Student: The target is a DUF2188 domain-containing protein from Gammaproteobacteria, possibly just one domain of it. The site spans helix, strand and loop residues, and the binder is a nanobody.

Target sequence: MKASQTYQCIVKFDGAGFWTNTIQKQRATCTWSDKVAASRLAERLFGEDNAYITRMPAQAGDHEKRVESRWELSCGNPKEVACDG

Starting binder: EVQLVESGGGLVQPGGSLRLSCAASGFKKKLREMSWVRQAPGKGLEWVAVILGRNGITDYVDSVKGRFTISRDNAKKSLYLQMNSLRAEDTAVYYCARNRVSDEYDPDDGIDVRGQGTLVTVSS

Predicted starting complex, target first:
């Protein structure tokens, strides 16, 4: 039985689009949505059937660092999940 | 060959509702990231809504949040857009679209497949 995995994802806007940080040598982008960028990364990490995202609170300094949003990326049901990542 | 066919458009008064449908055919695998986009007269394409993965993660352009709902029926290979509280500004041709699958070195947000569209006119 594998335990649930989570990652902390930051999405920034660079004037042309939204970019995630790099997790497990992966990152994702989206031109028009920070949520889509985070979701794409979660799906690359866990597979589209197992990926979940949760919006996390903003932190001090986020605006100055161009951080648009923060997300926890998680794998689904830990008893049935094939998360090898 | 993948095809997308939109339906459900029409003429409606401001404040009204419409439900758009999109039938997908030729798909051999699961539906992936799918979107509704629209084109108002004389304007370019605008992304309206997206649904991702089997977990149904969704997002919307700010101007339609709270009024529009994207949904999907994977068994029927169909995509829907419920549009409530319609405004004149929502007048457009609405297209169902499959987003291109990108590899890790190509952050392409392009559209892989798009239908011919269905016209929504919101007018008194």
């Amino acid at each position: 039985m594998k335990a649930s995995q989570t990652y902390q994802c930051i999405v920034k806007f660079d004037g042309a689009g939204f970019w995630t940080n790099t997790i497990q040598k992966q990152r994702a982008t989206c031109t028009w949505s920070d949520k889509v960028a985070a979701s794409r990364l979660a799906e690359r990490l866990f597979g589209e059937d197992n990926a979940y995202i949760t919006r996390m609170p903003a932190q001090a300094g986020d605006h100055e660092k161009r951080v648009e949003s923060r997300w926890e990326l998680s794998c689904g049901n830990p008893k049935e999940v094939a998360c090898d990542g | 060959e993948v095809q997308l066919v939109e339906s459900g458009g029409g003429l409606v008064q401001p404040g009204g509702s419409l439900r758009l449908s999109c039938a997908a055919s030729g798909f051999k695998k699961k539906l992936r990231e799918m979107s509704w986009v629209r084109q108002a007269p004389g304007k370019g394409l605008e992304w309206v809504a997206v649904i991702l993965g089997r977990n149904g993660i969704t997002d919307y352009v700010d101007s339609v949040k709270g009024r529009f709902t994207i949904s999907r029926d994977n068994a029927k290979k169909s995509l829907y857009l419920q549009m409530n509280s319609l405004r004149a500004e929502d007048t457009a041709v609405y297209y169902c679209a499959r987003n291109r699958v990108s590899d890790e070195y190509d952050p392409d947000d392009g559209i892989d497949v798009r239908g011919q569209g269905t016209l929504v006119t919101v007018s008194s």

Tutor: All structures and outcomes here are computed, so experiments might tell a different story. Numbering runs sequentially along each chain, without an antibody scheme. Each step is compared with the baseline, the best design so far.

Student: What does the binder replacement pair p.Asn99Val + p.Glu104Asp do in CDR3?

Tutor: The starting binder has no reliable placement on the target, so neither old residue has assignable contacts. The variant is a poorer predicted binder. It remains unplaced, leaving no structural explanation.

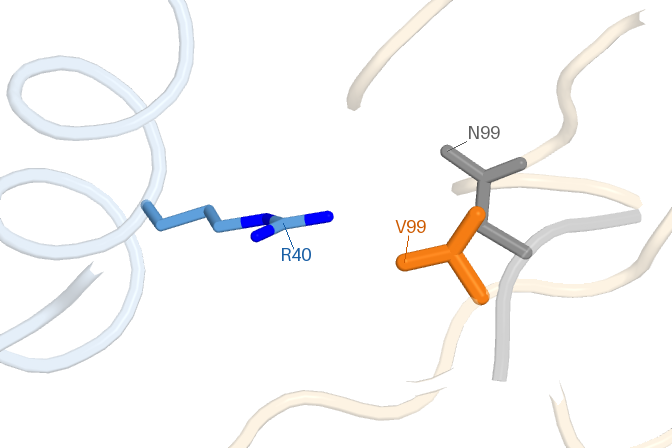
Binder p.Asn99Val with target Arg40; old side chains are gray, new ones orange and target residues blue. Here and below, any dashes link polar atoms that lie close in one sampled model; only those that persist from model to model count as bonds in the text.

Student: And p.Arg54Trp + p.Ser102Ala, in CDR2 and CDR3?

Tutor: Again the old residues have no known partners. The predicted effect is neutral, and the binding geometry stays uncertain.

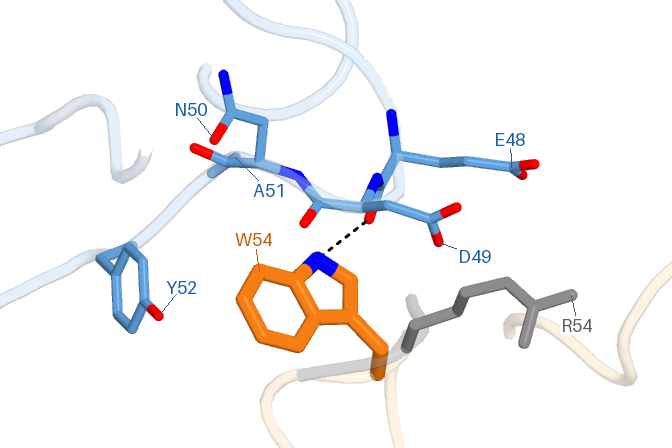
Binder p.Arg54Trp with target Glu48, Asp49 and Tyr52.

Student: How about p.Asn55His + p.Ser102Arg, in the same loops?

Tutor: Neither starts with trustworthy contacts. The variant performs about the same in silico and finds no clear pose, so the starting design remains the baseline.

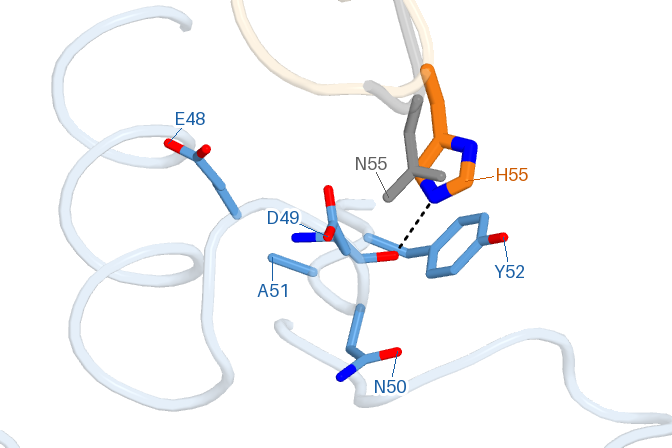
Binder p.Asn55His with target Asp49, Ala51 and Tyr52.

Student: What comes of p.Ile57Val + p.Pro107Tyr?

Tutor: These CDR2 and CDR3 residues also lack defined partners. The pair outperforms in silico and becomes the baseline. A credible pose emerges, with Val57 against target Lys35 and Tyr107 against target Thr29. Tyrosine may add packing surface and free the loop from proline's constraint, but either replacement could be responsible.

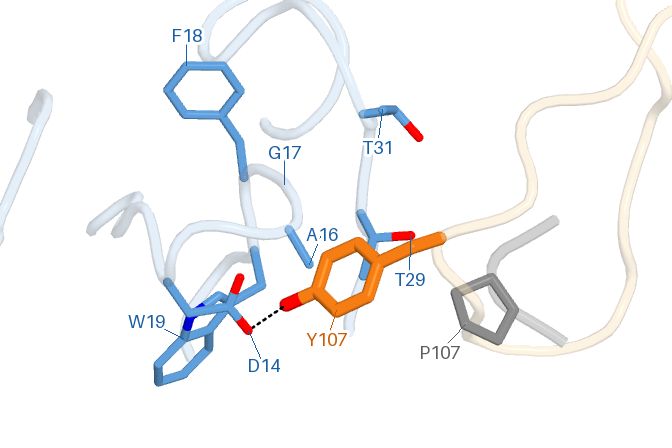
Binder p.Pro107Tyr, with the old binder laid onto the new pose, near target Trp19 and Thr29.

Student: Binder Arg54 lies against target Asp49, and Tyr107 against target Thr29. What about p.Arg54Tyr + p.Tyr107Leu?

Tutor: Predicted binding is essentially unchanged, and the baseline stays. Tyr54 meets target Asp49, Asn50 and Tyr52 and forms a backbone hydrogen bond with Glu48, while Leu107 covers a target patch including Ala16, Trp19 and Thr29. Broader contact need not bring a gain.

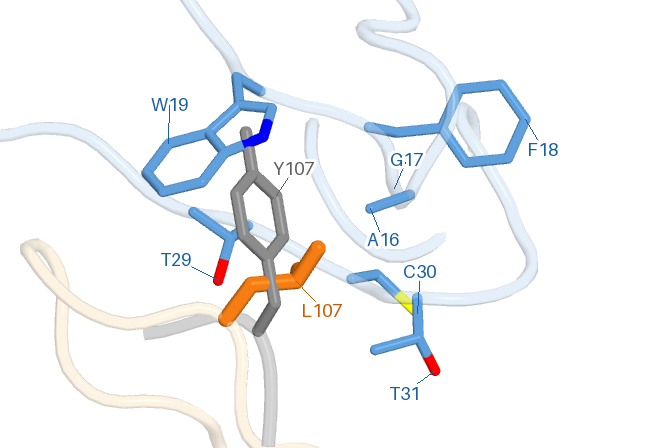
Binder p.Tyr107Leu with target Ala16, Trp19 and Thr29.

Student: What does p.Asn55Gln do alone?

Tutor: Asn55 touches and hydrogen-bonds to target Tyr52. The predicted effect is positive, so the replacement is kept. Gln55 still leans on that ring but hydrogen-bonds to the backbone of target Ile53, probably because its extra methylene lets the amide reach the strand. Binder Val57 also gains contact with that isoleucine, although binder Gly53 loses its bond to target Glu43.

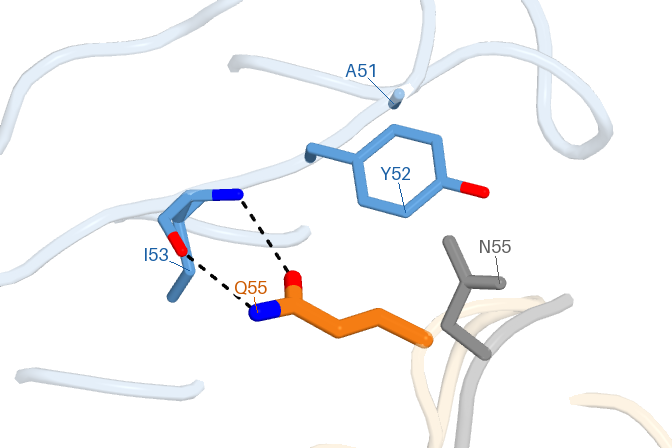
Binder p.Asn55Gln with target Ala51, Tyr52 and Ile53.

Student: How does p.Val50Ala + p.Asn99Ile fare?

Tutor: Val50, in CDR2, sits against target Trp32 and Val36, while Asn99 grazes target Trp32 and Arg40. This is a better predicted binder, and both replacements carry forward. Ala50 keeps the tryptophan contact, and Ile99 only brushes the arginine. The backbones of binder Gly53 and Arg54 gain hydrogen bonds to target Glu43 and Glu48. Perhaps alanine lets CDR2 settle closer, though its contribution is not isolated.

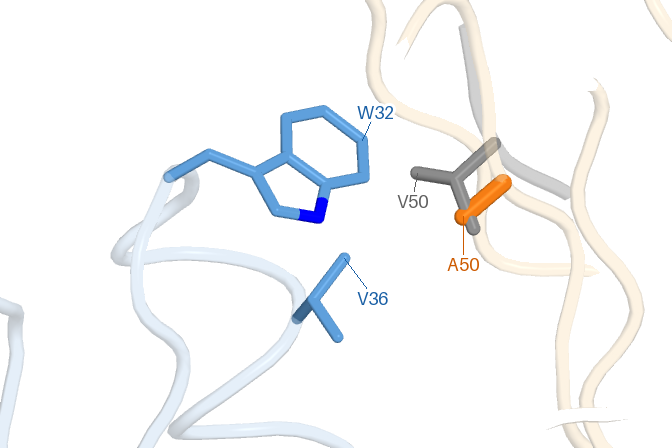
Binder p.Val50Ala with target Trp32 and Val36.

Student: And the charge reversal p.Arg100Asp in CDR3?

Tutor: Arg100 has no persistent contact with the target. The variant outperforms in silico and is the new baseline. Asp100 has none either, but binder Asp106 gains a salt bridge to target Arg27 and binder Val101 meets target Arg40, while binder Asp109 lets go of target Cys30 and Thr31. The benefit seems indirect, through loop shape or less positive charge near the target's arginines.

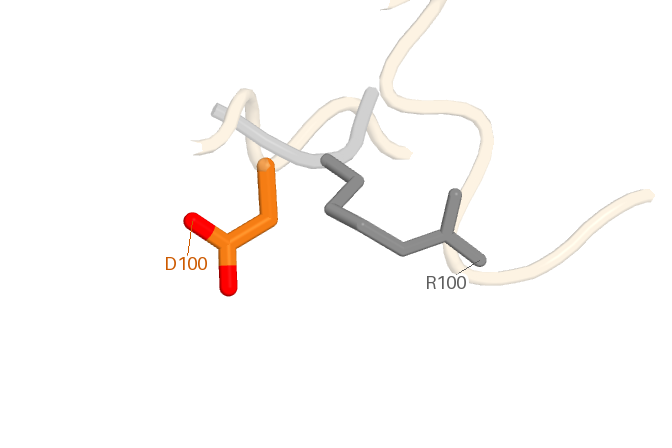
Binder p.Arg100Asp, with no target residue close enough to draw.

Student: What happens with p.Ala50Val + p.Gln55Asn?

Tutor: Ala50 touches target Trp32, and Gln55 engages target Tyr52 and Ile53. The predicted effect is strongly negative. Val50 retains the tryptophan, and Asn55 bonds to target Ala51 and Tyr52 instead of Ile53, while binder Asp59 loses packing on target Trp32 and Ser33. Together the reversions may shift how CDR2 sits.

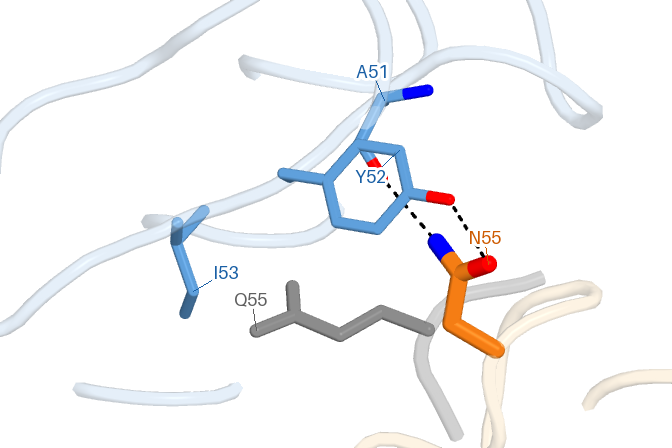
Binder p.Gln55Asn with target Ala51, Tyr52 and Ile53.

Student: Binder Arg32, in CDR1, rests on target Glu48, and binder Ala50 on target Trp32. What of p.Arg32Ile + p.Ala50Gly?

Tutor: That gives a far poorer predicted binder. Ile32 hardly reaches the glutamate, Gly50 has no lasting contact, and binder Asp106 loses its salt bridge. Removing alanine's methyl may leave a gap beside the tryptophan, but losing the arginine could matter too.

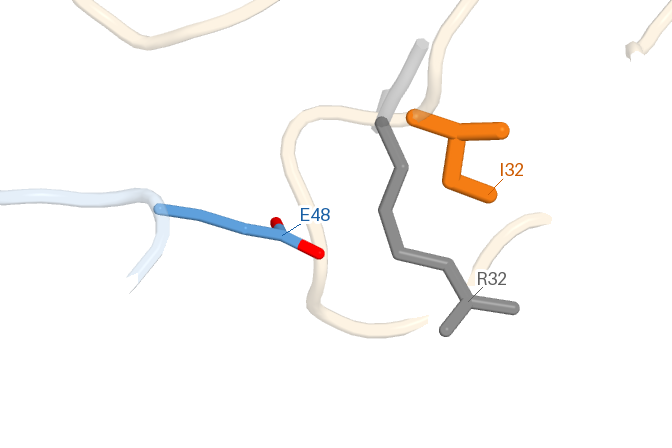
Binder p.Arg32Ile with target Glu48.

Student: What follows from p.Ser102Asp + p.Asp106Pro?

Tutor: The Ser102 backbone hydrogen-bonds to target Arg44, and Asp106 pairs with target Arg27 while touching Thr29. This step underperforms in silico. Asp102 makes no stable contact, and Pro106, having no charge, cannot keep the salt bridge. A new one between binder Asp103 and target Arg44 apparently fails to compensate.

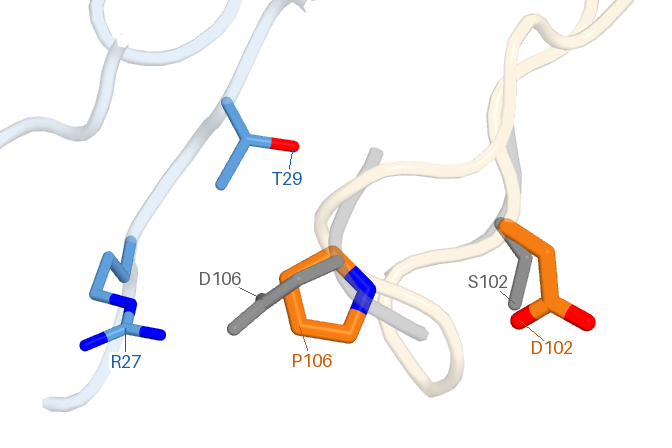
Binder p.Ser102Asp + p.Asp106Pro with target Arg27 and Thr29.

Student: Binder Asp59, in CDR2, lies against target Trp32, Ser33 and Lys35, hydrogen-bonds to that serine, and sits near the like-charged target Asp34. What does p.Asp59Asn do?

Tutor: It has a large negative predicted effect, and the binder no longer docks reliably. Asparagine is similar in size, so the charge probably matters, perhaps through attraction to target Lys35 that outweighs repulsion from Asp34.

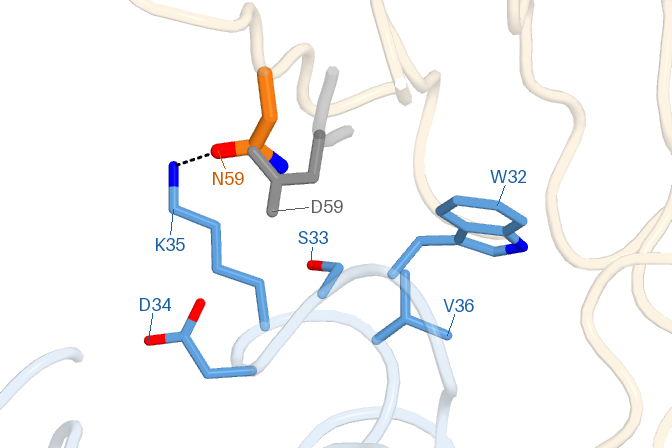
Binder p.Asp59Asn with target Ser33, Asp34 and Lys35.

Student: How about p.Val57Trp + p.Tyr107His?

Tutor: Val57 nestles among target Lys35, Ser39 and Ile53. Tyr107 by now covers target Ala16, Gly17, Thr29 and Thr31 and hydrogen-bonds to Asp14, with its backbone bonded to Thr29. The variant underperforms badly in silico and has no dependable pose. Tryptophan may be too bulky, or histidine may cover its patch poorly; the two cannot be separated.

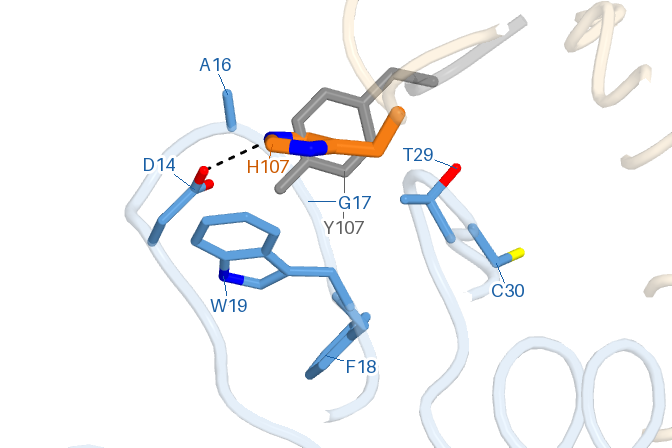
Binder p.Tyr107His with target Asp14, Trp19 and Thr29.

Student: And p.Asp103Gly + p.Tyr107Phe?

Tutor: Asp103 only skims target Arg44, while Tyr107 holds the patch just described. The result is a poorer predicted binder. Gly103 stays marginal. Phe107 keeps much of the packing and adds target Trp19, but has no hydroxyl for target Asp14. That lost bond is a plausible cause, as is extra flexibility from glycine.

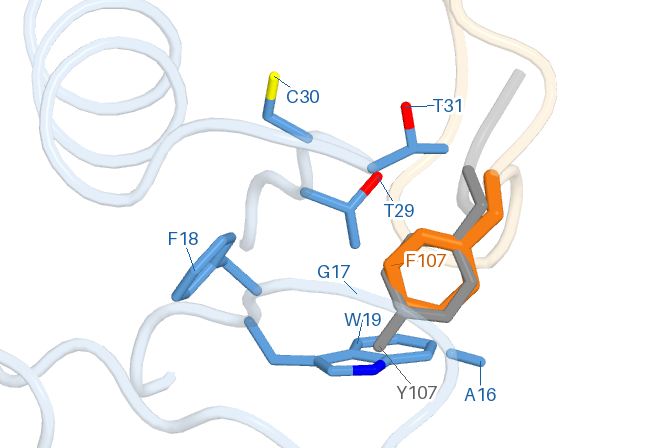
Binder p.Tyr107Phe with target Ala16, Trp19 and Thr29.

Student: What is the effect of p.Arg54Gly + p.Gln55Arg?

Tutor: Arg54 bonds backbone to backbone with target Glu48 and touches Asp49; Gln55 holds target Tyr52 and Ile53. The predicted effect is negative. Gly54 keeps only glancing contact. Arg55 engages target Asp49 and Tyr52 but not Ile53, and binder Val57 loses its packing, suggesting that the loop is displaced.

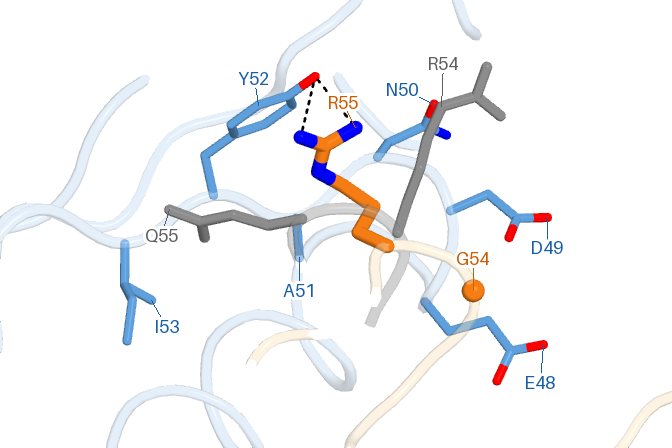
Binder p.Arg54Gly + p.Gln55Arg with target Glu48, Asp49 and Tyr52.

Student: Suppose the pair is p.Gln55Arg + p.Ser102Tyr?

Tutor: Gln55 bonds to the backbone of target Ile53, and Ser102 uses its own backbone to bond to target Arg44. This is a much poorer predicted binder. Tyr102 preserves its bond, but Arg55 merely rests on target Tyr52, and binder Val57 again sheds contacts. Both arginine variants thus hint that glutamine anchors this loop, though neither isolates the replacement.

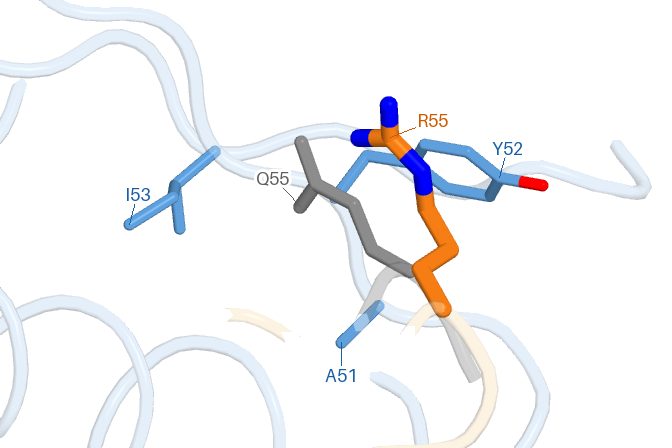
Binder p.Gln55Arg with target Ala51, Tyr52 and Ile53.

Student: Binder Tyr107 hydrogen-bonds to the acidic target Asp14 and packs beside it. What does p.Tyr107Lys give?

Tutor: It underperforms in silico. Lys107 makes only faint contact with target Asp14, Ala16 and Thr31, and neighbouring binder Asp106 loses its salt bridge. The patch seems to favor packing surface over a flexible side chain of complementary charge.

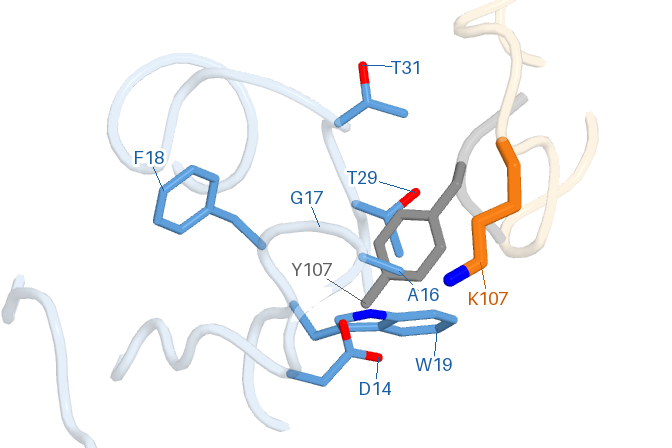
Binder p.Tyr107Lys with target Asp14, Ala16 and Thr31.

Student: And p.Arg32Tyr + p.Ala50Pro?

Tutor: The old residues contact target Glu48 and Trp32, respectively. Here the predicted effect is negative. Binder Tyr32 finds no steady partner, while Pro50 touches target Trp32 and Val36. Binder Asp59 loses the tryptophan, and binder Asp106 its salt bridge. Proline may distort the start of CDR2, though the arginine is also missing.

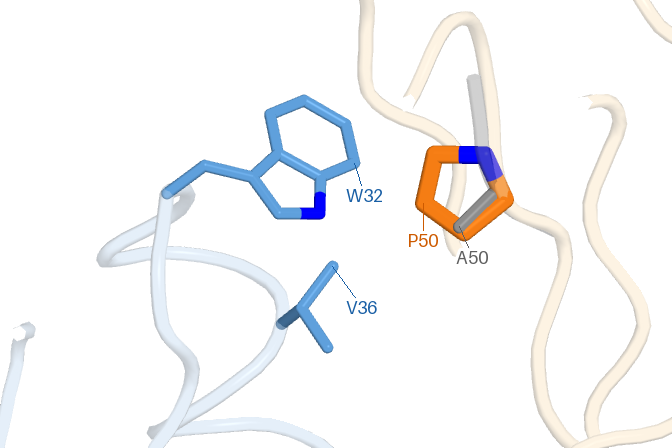
Binder p.Ala50Pro with target Trp32 and Val36.

Student: Which design is best overall?

Tutor: The one carrying p.Val50Ala + p.Asn55Gln + p.Ile57Val + p.Asn99Ile + p.Arg100Asp + p.Pro107Tyr. It is a far better predicted binder than the start, with a confidently modelled interface.

Its sequence: EVQLVESGGGLVQPGGSLRLSCAASGFKKKLREMSWVRQAPGKGLEWVAAILGRQGVTDYVDSVKGRFTISRDNAKKSLYLQMNSLRAEDTAVYYCARIDVSDEYDYDDGIDVRGQGTLVTVSS

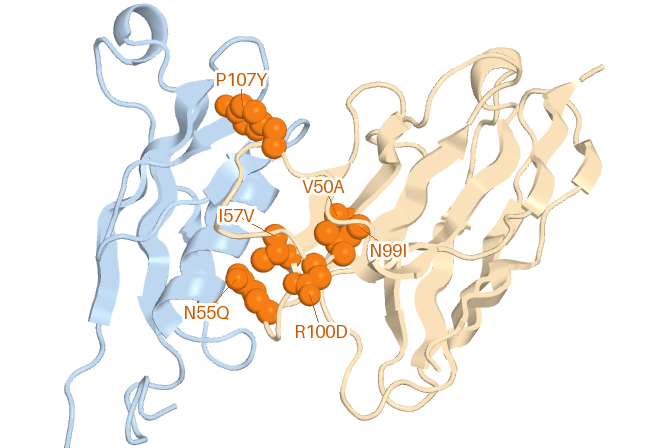
The final complex, with the target pale blue, the binder pale orange and side chains that differ from the start as orange spheres.

Student: So what does this target want from a binder?

Tutor: In CDR2, the predictions favor alanine at 50, which joins framework Trp47 against target Trp32, a glutamine at 55 long enough to reach the backbone of target Ile53, a compact valine at 57, and negatively charged aspartate at 59. In CDR3, they favor aspartate over arginine at 100, an acid at 106 for target Arg27, and tyrosine at 107 for both packing and hydrogen bonding, although leucine is tolerated in one earlier pairing. A salt bridge from binder Glu33 to target Arg40 and backbone bonds from binder positions 53, 54, 58 and 102 add support.

Single replacements argue against asparagine at 59 and lysine at 107. Paired ones warn, less conclusively, against glycine, valine or proline at 50, arginine at 55, great bulk at 57, proline at 106, and giving up binder Arg32.